User: Which surface of this bacterial plasmid stabilization protein does the antibody Fv cover?

Target: MKKVIFLPQAEQEMNQAAIFYDKHRQGLGREFLSMIKKGTDAISINPISYPIQRNGIRRILVGRFPYGIMYCDEEEQIVVIAVMHLHRAPDYWIHRVSEQASEYR

Starting design: VH: EVQLVESGGGLVKPGGSLKLSCTASGFTFRKYNMSWVRQTPEKRLEWVAFINAKGDLTYYPDTVKGRFTISRDNAENTLYLQMSSLKSEDTAIYYCARLRRSVFDYWGLGTTLTVSS VL: DIQMTQSPSSLSASLGGRVTITCKASQDVGKFVAWYQHKPGKGPRLLIHYADKLRPGIPSRFSGSGSGRDYSFSISNLEPEDVATYYCLQSFGPLSFGAGTKLELK

The two are predicted to dock like this:
Amino acid sequence: MKKVIFLPQAEQEMNQAAIFYDKHRQGLGREFLSMIKKGTDAISINPISYPIQRNGIRRILVGRFPYGIMYCDEEEQIVVIAVMHLHRAPDYWIHRVSEQASEYR
Amino acid sequence: EVQLVESGGGLVKPGGSLKLSCTASGFTFRKYNMSWVRQTPEKRLEWVAFINAKGDLTYYPDTVKGRFTISRDNAENTLYLQMSSLKSEDTAIYYCARLRRSVFDYWGLGTTLTVSS
Amino acid sequence: DIQMTQSPSSLSASLGGRVTITCKASQDVGKFVAWYQHKPGKGPRLLIHYADKLRPGIPSRFSGSGSGRDYSFSISNLEPEDVATYYCLQSFGPLSFGAGTKLELK
């Protein structure tokens, strides 16, 4: 199982979505985060199982929510670059590719 | 110290083509995403092209998509911008810029493109 | 996509004074805002990233703040070398700049 890490922008997208869903229905944000966790567990186990969208960037769909987890499978880790609402422009996250979460400090 | 040196700017007629170059030194070029950013005569800054470190993933805003092509030669530490079907609106100073933390942390001095009859 | 509305477009201030420039994003950009200084004949210089993080080597009289859609950049104790055009950049989505603020001395 590979370690899964989030870029700061991806983490913020996840948190914003959870807040949005909680405002519209109590407990829905927690359900959203549960589906994110399920998705990251799945890619941690078998990172190559999910379709490539562009040049090694893969997507797993978030169950029951209109979101995808965009990620890169690296040698020692998996990097989540976006938690993407599927109606957004398909490559708005492109500039994040190959970035290191630790460098945002 | 990080250095980025652009070249290849000049005067071109509308519909023409020009290729810009940017030579990088002072860092491991092949490990960094790169971009071209331009400053218009109105002093606006516009992101015009992106290329990832490996060179196999590119992005262009709609204003230049289909007319501009970014490329890199990691063996020569050089970034390129091939521009075609040039318009007067493309008149600008073009900067080579290094991306880190999703921001441009180092820029060149720029090379000027003028598109005029 | 994401527009950065920067104001004012120009301003004049006295040496030793303080100025503040603002950028408003068309949507929440999550503190992924940087501030640049640009002087003619040179490339832009990164001053601040992540809304309020000063780049190493930049004087502490430069500062930034903000969250959500609203961001501010300030220079205190103005010096002659601060005469420049200043830009915000958002990096949450496809990279885009504010229109710039030209700072002049009185």
């Amino acid at each position: 199982m590979k370690k899964v890490i989030f870029l700061p922008q991806a983490e913020q997208e996840m948190n914003q979505a959870a807040i949005f869903y909680d405002k519209h229905r109590q407990g829905l944000g927690r359900e959203f985060l549960s589906m994110i966790k399920k998705g990251t567990d799945a890619i941690s186990i078998n990172p190559i199982s999910y379709p490539i969208q562009r040049n090694g960037i893969r997507r797993i769909l978030v169950g029951r929510f209109p979101y995808g987890i965009m990620y890169c499978d690296e040698e020692e880790q998996i990097v989540v670059i976006a938690v993407m609402h599927l109606h957004r422009a398909p490559d708005y996250w492109i500039h994040r590719v190959s970035e290191q979460a630790s460098e945002y400090r | 110290e990080v250095q980025l040196v652009e070249s290849g700017g000049g005067l071109v007629k509308p519909g023409g083509s020009l290729k810009l170059s940017c030579t990088a030194s002072g860092f491991t070029f092949r490990k960094y995403n790169m971009s071209w950013v331009r400053q218009t005569p109105e002093k606006r800054l516009e992101w015009v092209a992106f290329i990832n470190a490996k060179g196999d993933l590119t992005y262009y805003p709609d204003t230049v998509k289909g007319r501009f092509t970014i490329s890199r030669d990691n063996a020569e530490n050089t970034l390129y911008l091939q521009m075609s079907s040039l318009k007067s609106e493309d008149t600008a100073i073009y900067y080579c810029a290094r991306l880190r933390r999703s921001v441009f942390d180092y820029w060149g001095l720029g090379t000027t493109l003028t598109v005029s009859s | 996509d994401i527009q950065m509305t920067q104001s004012p477009s120009s301003l004049s201030a006295s040496l030793g004074g303080r100025v503040t420039i603002t950028c408003k994003a068309s949507q929440d950009v999550g503190k992924f805002v940087a501030w640049y200084q640009h002087k003619p004949g040179k490339g832009p210089r990164l001053l601040i990233h992540y809304a309020d993080k000063l780049r190493p080597g930049i004087p502490s009289r430069f500062s930034g703040s903000g969250s959500g859609r609203d961001y501010s950049f300030s220079i205190s104790n103005l010096e002659p070398e601060d005469v420049a055009t200043y830009y915000c950049l958002q990096s949450f989505g496809p990279l885009s700049f504010g229109a710039g603020t030209k700072l002049e001395l009185k």

Expert: It covers a helix face from Pro8 to Gln16, the loop at Arg54 and Asn55, and the stretch from Asp91 to Tyr104. Antibody residues carry HC or LC, for heavy or light chain, and the others are the target's. Numbering is sequential along each chain. All structures and binding outcomes here come from prediction, not measurement.

User: The first trial pairs LC Ser91Asn with LC Gly93Ser. The serine's backbone hydrogen-bonds to His95, and the glycine grazes Tyr92 and His95. What happens?

Expert: The modelled interaction gets stronger, making this the running best. LC Asn91 keeps the backbone bond, LC Ser93 bonds to Arg88, and HC Ser102 and LC Pro94 gain bonds to His95. The added polar contacts may help, though neither substitution can be credited alone.

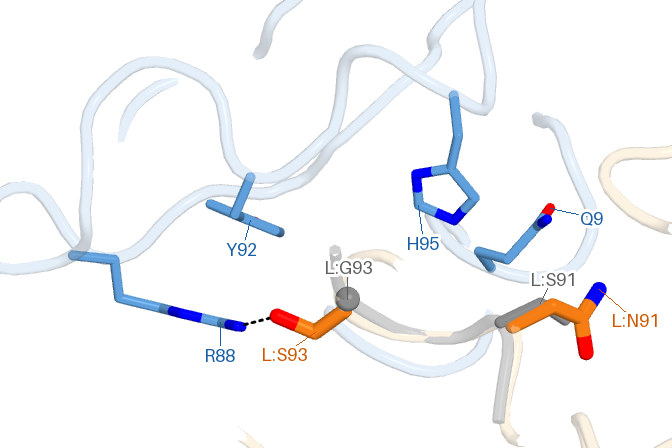
LC Ser91Asn and LC Gly93Ser near Arg88 and His95, with old side chains gray, new ones orange and target residues blue. In every panel, a dashed line is a polar contact in that particular model; some don't hold up in repeat predictions, and the text doesn't count them.

User: HC Asn33 hydrogen-bonds to the backbone of Val97. What about HC Asn33Tyr?

Expert: It is expected to be a far weaker binder. No reliable pose emerges, so the contacts offer no explanation, but a bulky ring may not fit where the small amide sits.

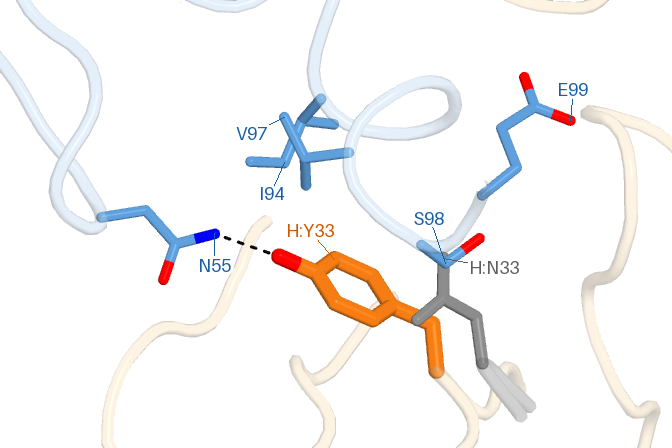
HC Asn33Tyr with Ile94, Val97 and Ser98.

User: And HC Tyr59Phe, where the tyrosine rests against Asp91 and Ile94?

Expert: That is predicted to be neutral and is not kept. Phenylalanine touches the same residues, so the hydroxyl seems dispensable.

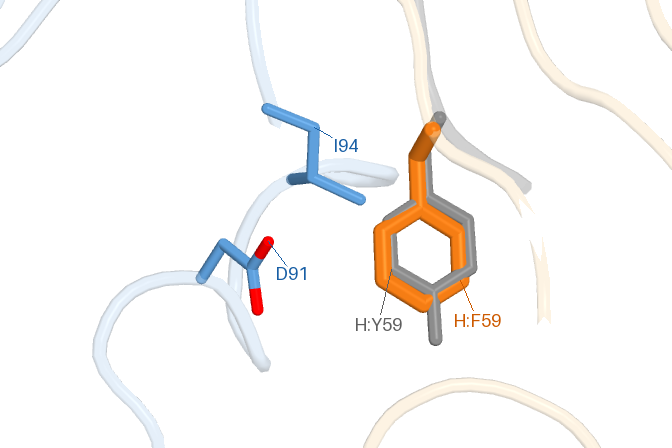
HC Tyr59Phe with Asp91 and Ile94.

User: Next come HC Arg101Lys and LC Phe32Ser. The arginine bonds to Glu103's backbone and touches Tyr104, while the phenylalanine lies against Pro8, Gln9 and Gln12.

Expert: The prediction hardly moves, and the running best stays. Both new residues only brush the target. However, LC Asp28 bonds to Gln12, LC Tyr50 meets Pro8 and LC Asn91 bonds to Gln9, perhaps compensating.

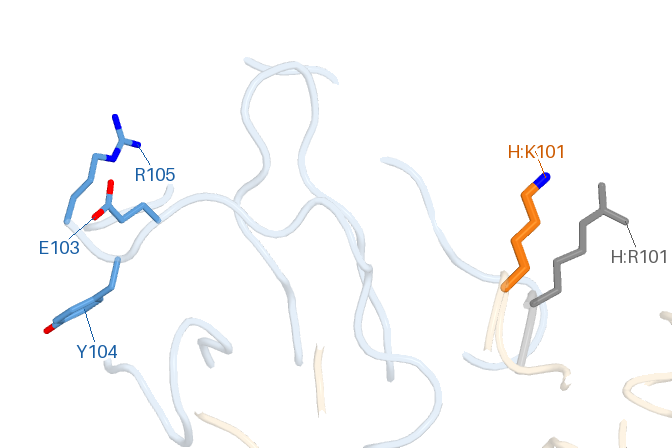
HC Arg101Lys with Glu103, Tyr104 and Arg105.

User: HC Ser102 bonds to Gln9 and the backbone of His95. How does HC Ser102Asn fare?

Expert: It comes out behind in the prediction. Asparagine touches His95 without either bond, and HC Arg100 loses its salt bridge to Glu103. Serine's short hydroxyl side chain probably suits this spacing better.

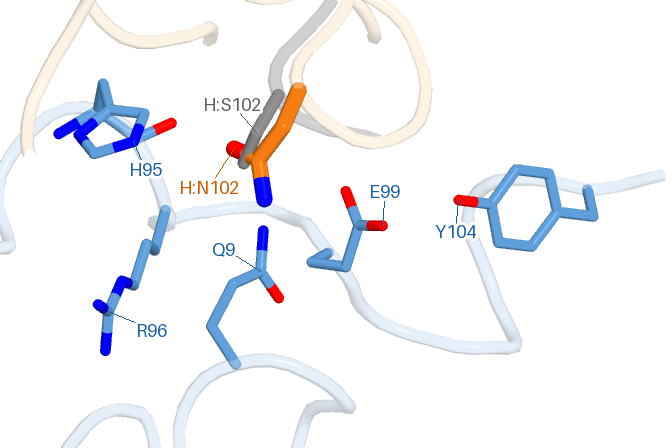
HC Ser102Asn with Gln9, His95 and Arg96.

User: What about LC Pro94Tyr? The proline touches His95 and bonds to it through the backbone.

Expert: This is a far better predicted binder and becomes the running best. Tyrosine lies against Ala89, Asp91 and Tyr92, hydrogen-bonds to Asp91 and keeps the His95 bond. It also pairs backbone to backbone with Tyr92. The gain plausibly comes from the ring's broader coverage and a backbone NH, which proline lacks.

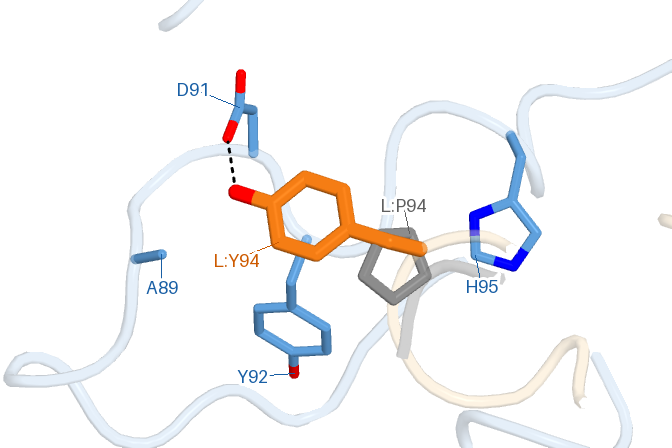
LC Pro94Tyr with Ala89, Asp91, Tyr92 and His95.

User: Consider HC Asn33Met with LC Asn91Thr. The former asparagine bonds to Val97's backbone, and the latter uses its own backbone to bond to His95.

Expert: The modelled interaction gets much weaker. Threonine keeps its bond, but methionine trades the Val97 bond for contact with Ile94 and Ser98. Heavy-chain contacts with Arg54, Asn55 and His95 also go. Given the tyrosine result, HC position 33 is the likelier cause.

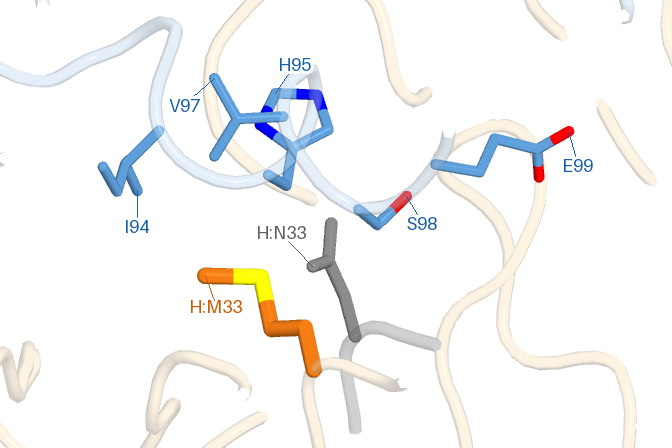
HC Asn33Met with Ile94, Val97 and Ser98.

User: LC Leu95 sits against His95. What does LC Leu95Ala do?

Expert: It is predicted to be strongly deleterious. Alanine scarcely reaches the histidine, and a new bond from HC Arg101 to Glu103 does not compensate. Leucine's bulk probably helps enclose the histidine ring.

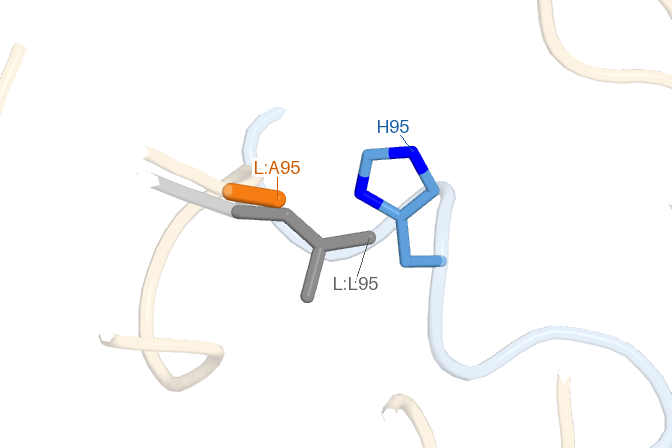
LC Leu95Ala with His95.

User: How about LC Val29Ile with LC Ser93Gly? The valine has no steady target contact, and the serine bonds to Arg88.

Expert: The pair comes out ahead in the prediction and is the new running best. Isoleucine makes no steady contact either. Glycine's backbone bonds to His95, while HC Ser102 gains a His95 bond and loses the one to Gln9. A closer fit around His95 may explain it, with credit unresolved, and the Arg88 bond appears unnecessary.

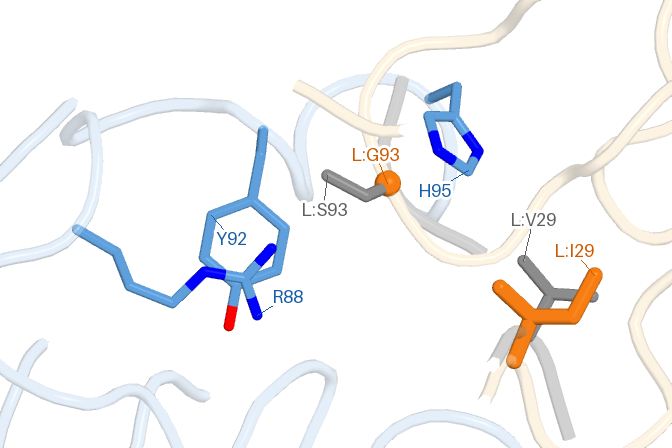
LC Val29Ile and LC Ser93Gly with Arg88, Tyr92 and His95.

User: Now take HC Tyr59Glu and HC Ser102Gly. The tyrosine touches Asp91 and Ile94, and the serine touches and bonds to His95.

Expert: The result is a much poorer predicted binder. Glutamate forms a salt bridge with Arg54 but sits near the like-charged Asp91, whose bond to LC Tyr94 disappears. Glycine bonds to Glu99 instead of His95. Repulsion, the missing hydroxyl or both could be responsible.

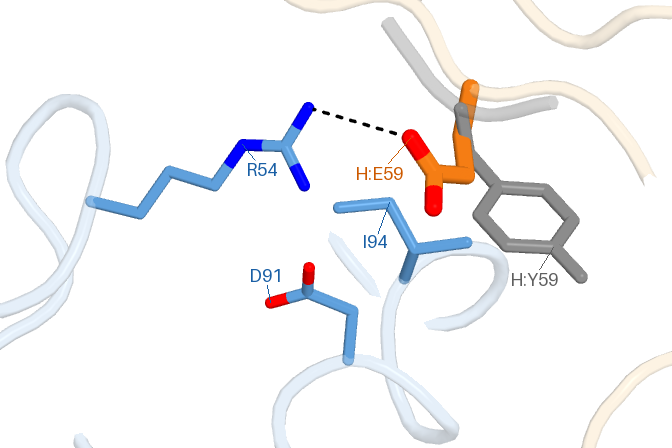
HC Tyr59Glu with Arg54, Asp91 and Ile94.

User: What of HC Leu57Phe with HC Arg101Lys? The leucine contacts Arg54, Ile94 and Val97, while the arginine now has no steady partner.

Expert: A weaker binder is expected. Lysine finds no partner either, and phenylalanine swaps Val97 for Asn55. HC Phe50 also loses Val97, so poorer coverage of that valine is a plausible cause.

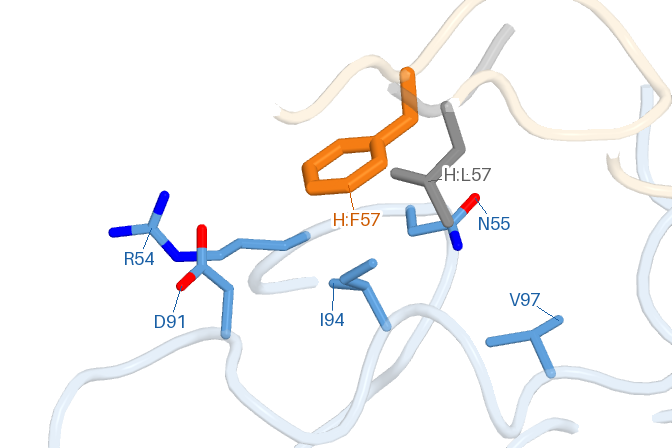
HC Leu57Phe with Arg54, Asn55, Ile94 and Val97.

User: HC Phe50 covers Ile94, His95 and Val97, and HC Arg101 lacks steady contact. What do HC Phe50Val and HC Arg101Val give?

Expert: They fall far behind in the prediction. HC Val101 reaches Glu103 and Tyr104, but HC Val50 holds no steady contact, and HC Trp47 loses His95. Removing the ring probably leaves a gap, though the pairing prevents firm blame.

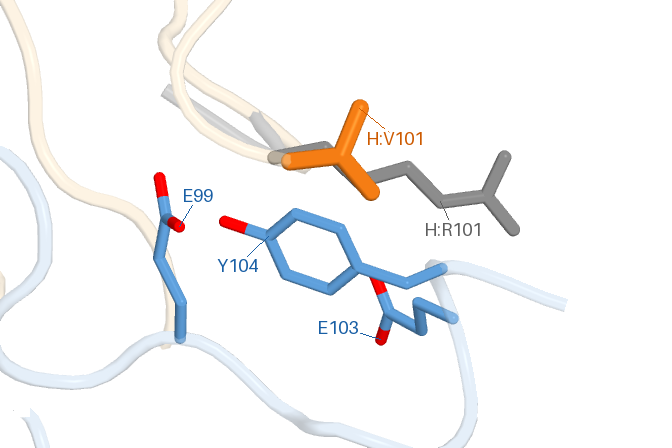
HC Arg101Val with Glu99, Glu103 and Tyr104.

User: And LC Phe92Asn? The phenylalanine spans Gln9, Gln12, Glu13 and Gln16, with a backbone bond to Arg96.

Expert: The modelled interaction weakens. The Arg96 bond survives, but the residue's packing along the helix vanishes. Even this polar face seems to favor a broad ring, which can lie against the hydrocarbon parts of its side chains.

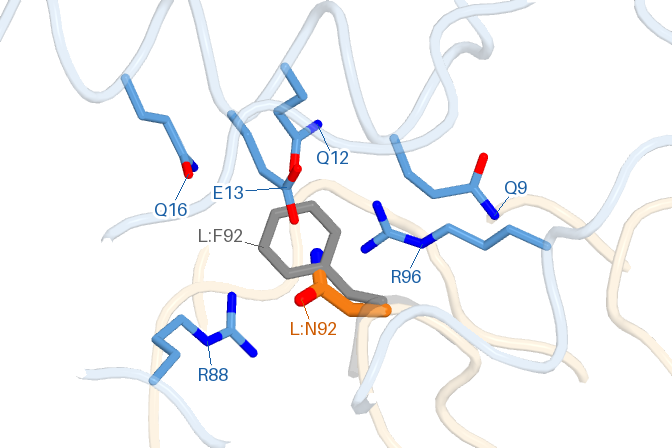
LC Phe92Asn with Gln9, Gln12, Glu13, Gln16 and Arg96.

User: HC Ser102 and LC Gly93 both bond to His95. How do HC Ser102Arg and LC Gly93Asp fare?

Expert: Together they are predicted to be highly deleterious. Arginine touches Leu7, His95 and Arg96 but lacks serine's bonds. Aspartate forms salt bridges with Arg88 and Arg96, yet lies near Glu13. The lost bonds and that repulsion may outweigh the new charge pairs.

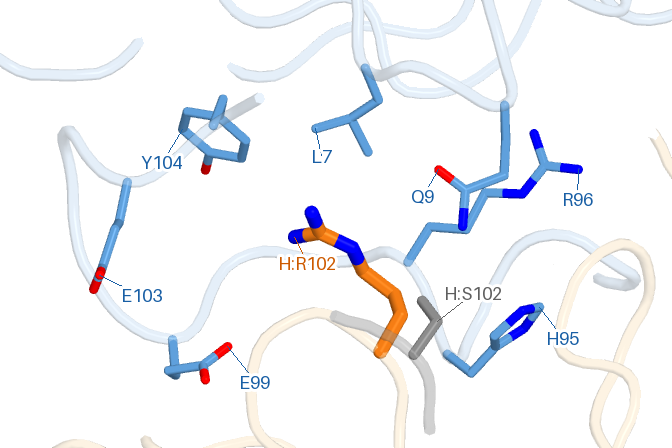
HC Ser102Arg with Leu7, His95 and Arg96.

User: LC Asn91 now only skims Gln9 and His95. What about LC Asn91Tyr?

Expert: Predicted binding is essentially unchanged, so asparagine stays. Tyrosine skims the same residues, suggesting this side chain matters little to the interface.

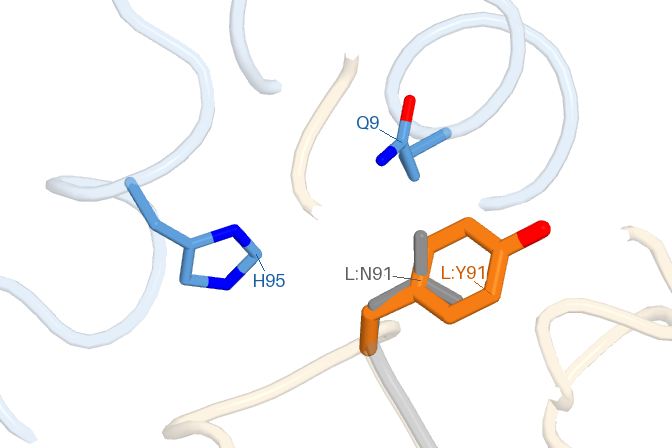
LC Asn91Tyr with Gln9 and His95.

User: Suppose HC Phe50Val comes with HC Ser102Leu, replacing the ring over Ile94, His95 and Val97 and the serine bonded to His95?

Expert: That is expected to be a much weaker binder. The model finds no trustworthy pose, leaving no contacts to interpret. Disturbing two partners of His95 at once is a possible reason.

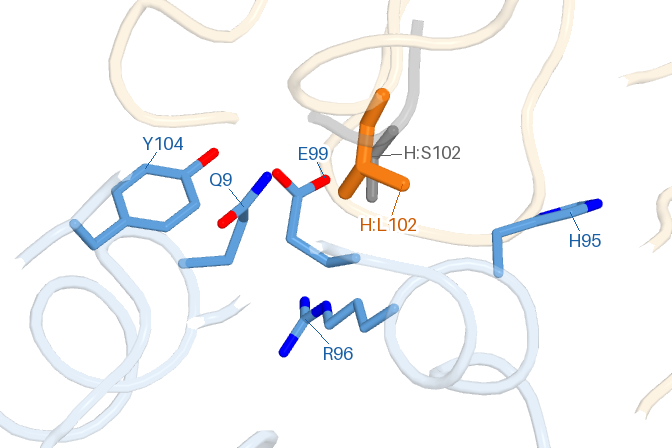
HC Ser102Leu with Gln9, His95 and Arg96.

User: What about LC Asn91Ser with LC Tyr94Pro? The asparagine is barely in contact, while the tyrosine covers Ala89, Asp91 and Tyr92 and bonds to Asp91.

Expert: The modelled interaction becomes far weaker. Serine's backbone bonds to His95, but proline touches only Tyr92, and HC Ser102 loses its His95 bonds. Since LC Pro94Tyr helps greatly on its own, its reversal likely explains most of the drop.

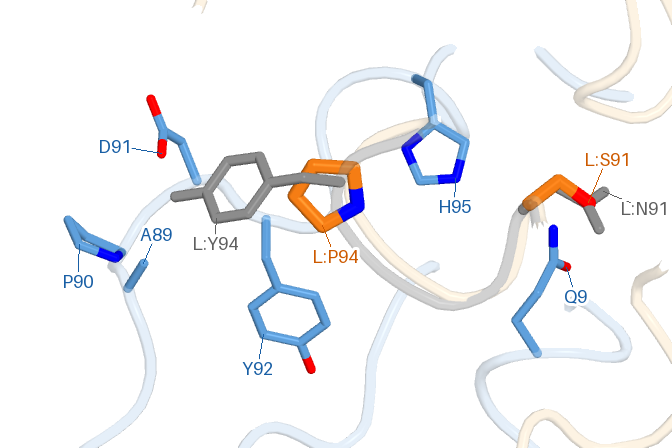
LC Asn91Ser and LC Tyr94Pro with Ala89, Asp91, Tyr92 and His95.

User: HC Thr58 bonds to Arg54 through its backbone. What does HC Thr58Ser do?

Expert: It comes out level in the prediction and is not adopted. Serine keeps the bond, as expected for a contact that needs no particular side chain.

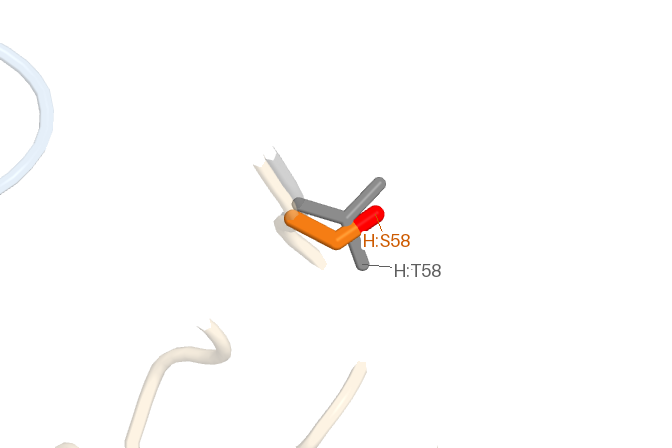
HC Thr58Ser, with no target residue close enough to be drawn.

User: Which design is best overall?

Expert: The one carrying LC Val29Ile, LC Ser91Asn and LC Pro94Tyr, with LC Gly93 restored. It is a far better predicted binder than the start, and its modelled interface is confident.

Final design: VH: EVQLVESGGGLVKPGGSLKLSCTASGFTFRKYNMSWVRQTPEKRLEWVAFINAKGDLTYYPDTVKGRFTISRDNAENTLYLQMSSLKSEDTAIYYCARLRRSVFDYWGLGTTLTVSS VL: DIQMTQSPSSLSASLGGRVTITCKASQDIGKFVAWYQHKPGKGPRLLIHYADKLRPGIPSRFSGSGSGRDYSFSISNLEPEDVATYYCLQNFGYLSFGAGTKLELK

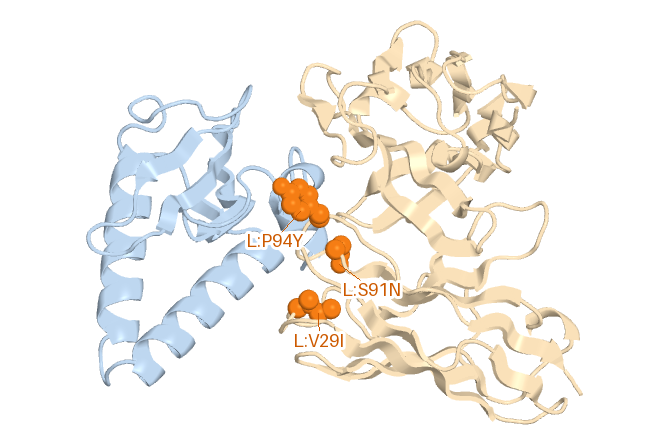
The whole final complex, with the target pale blue, the binder pale orange and side chains that differ from the start as orange spheres.

User: What does this target want from a binder?

Expert: The predictions favor enclosing His95 with large nonpolar side chains, HC Trp47, HC Phe50 and LC Leu95, alongside hydrogen bonds from the small HC Ser102 and the backbone of LC Gly93. They favor tyrosine at LC 94 against Ala89, Asp91 and Tyr92, and an aromatic ring at LC 92 along the helix. Around Ile94 and Val97, they favor a compact polar asparagine at HC 33, leucine at HC 57 and a ring at HC 59.

HC 58 and LC 91 appear more tolerant. The predictions argue against bulk at HC 33 or HC 102, shrinking the side chains around His95, and proline at LC 94. From paired substitutions, they also tentatively discourage acidic residues near Asp91 or Glu13, even when a salt bridge forms.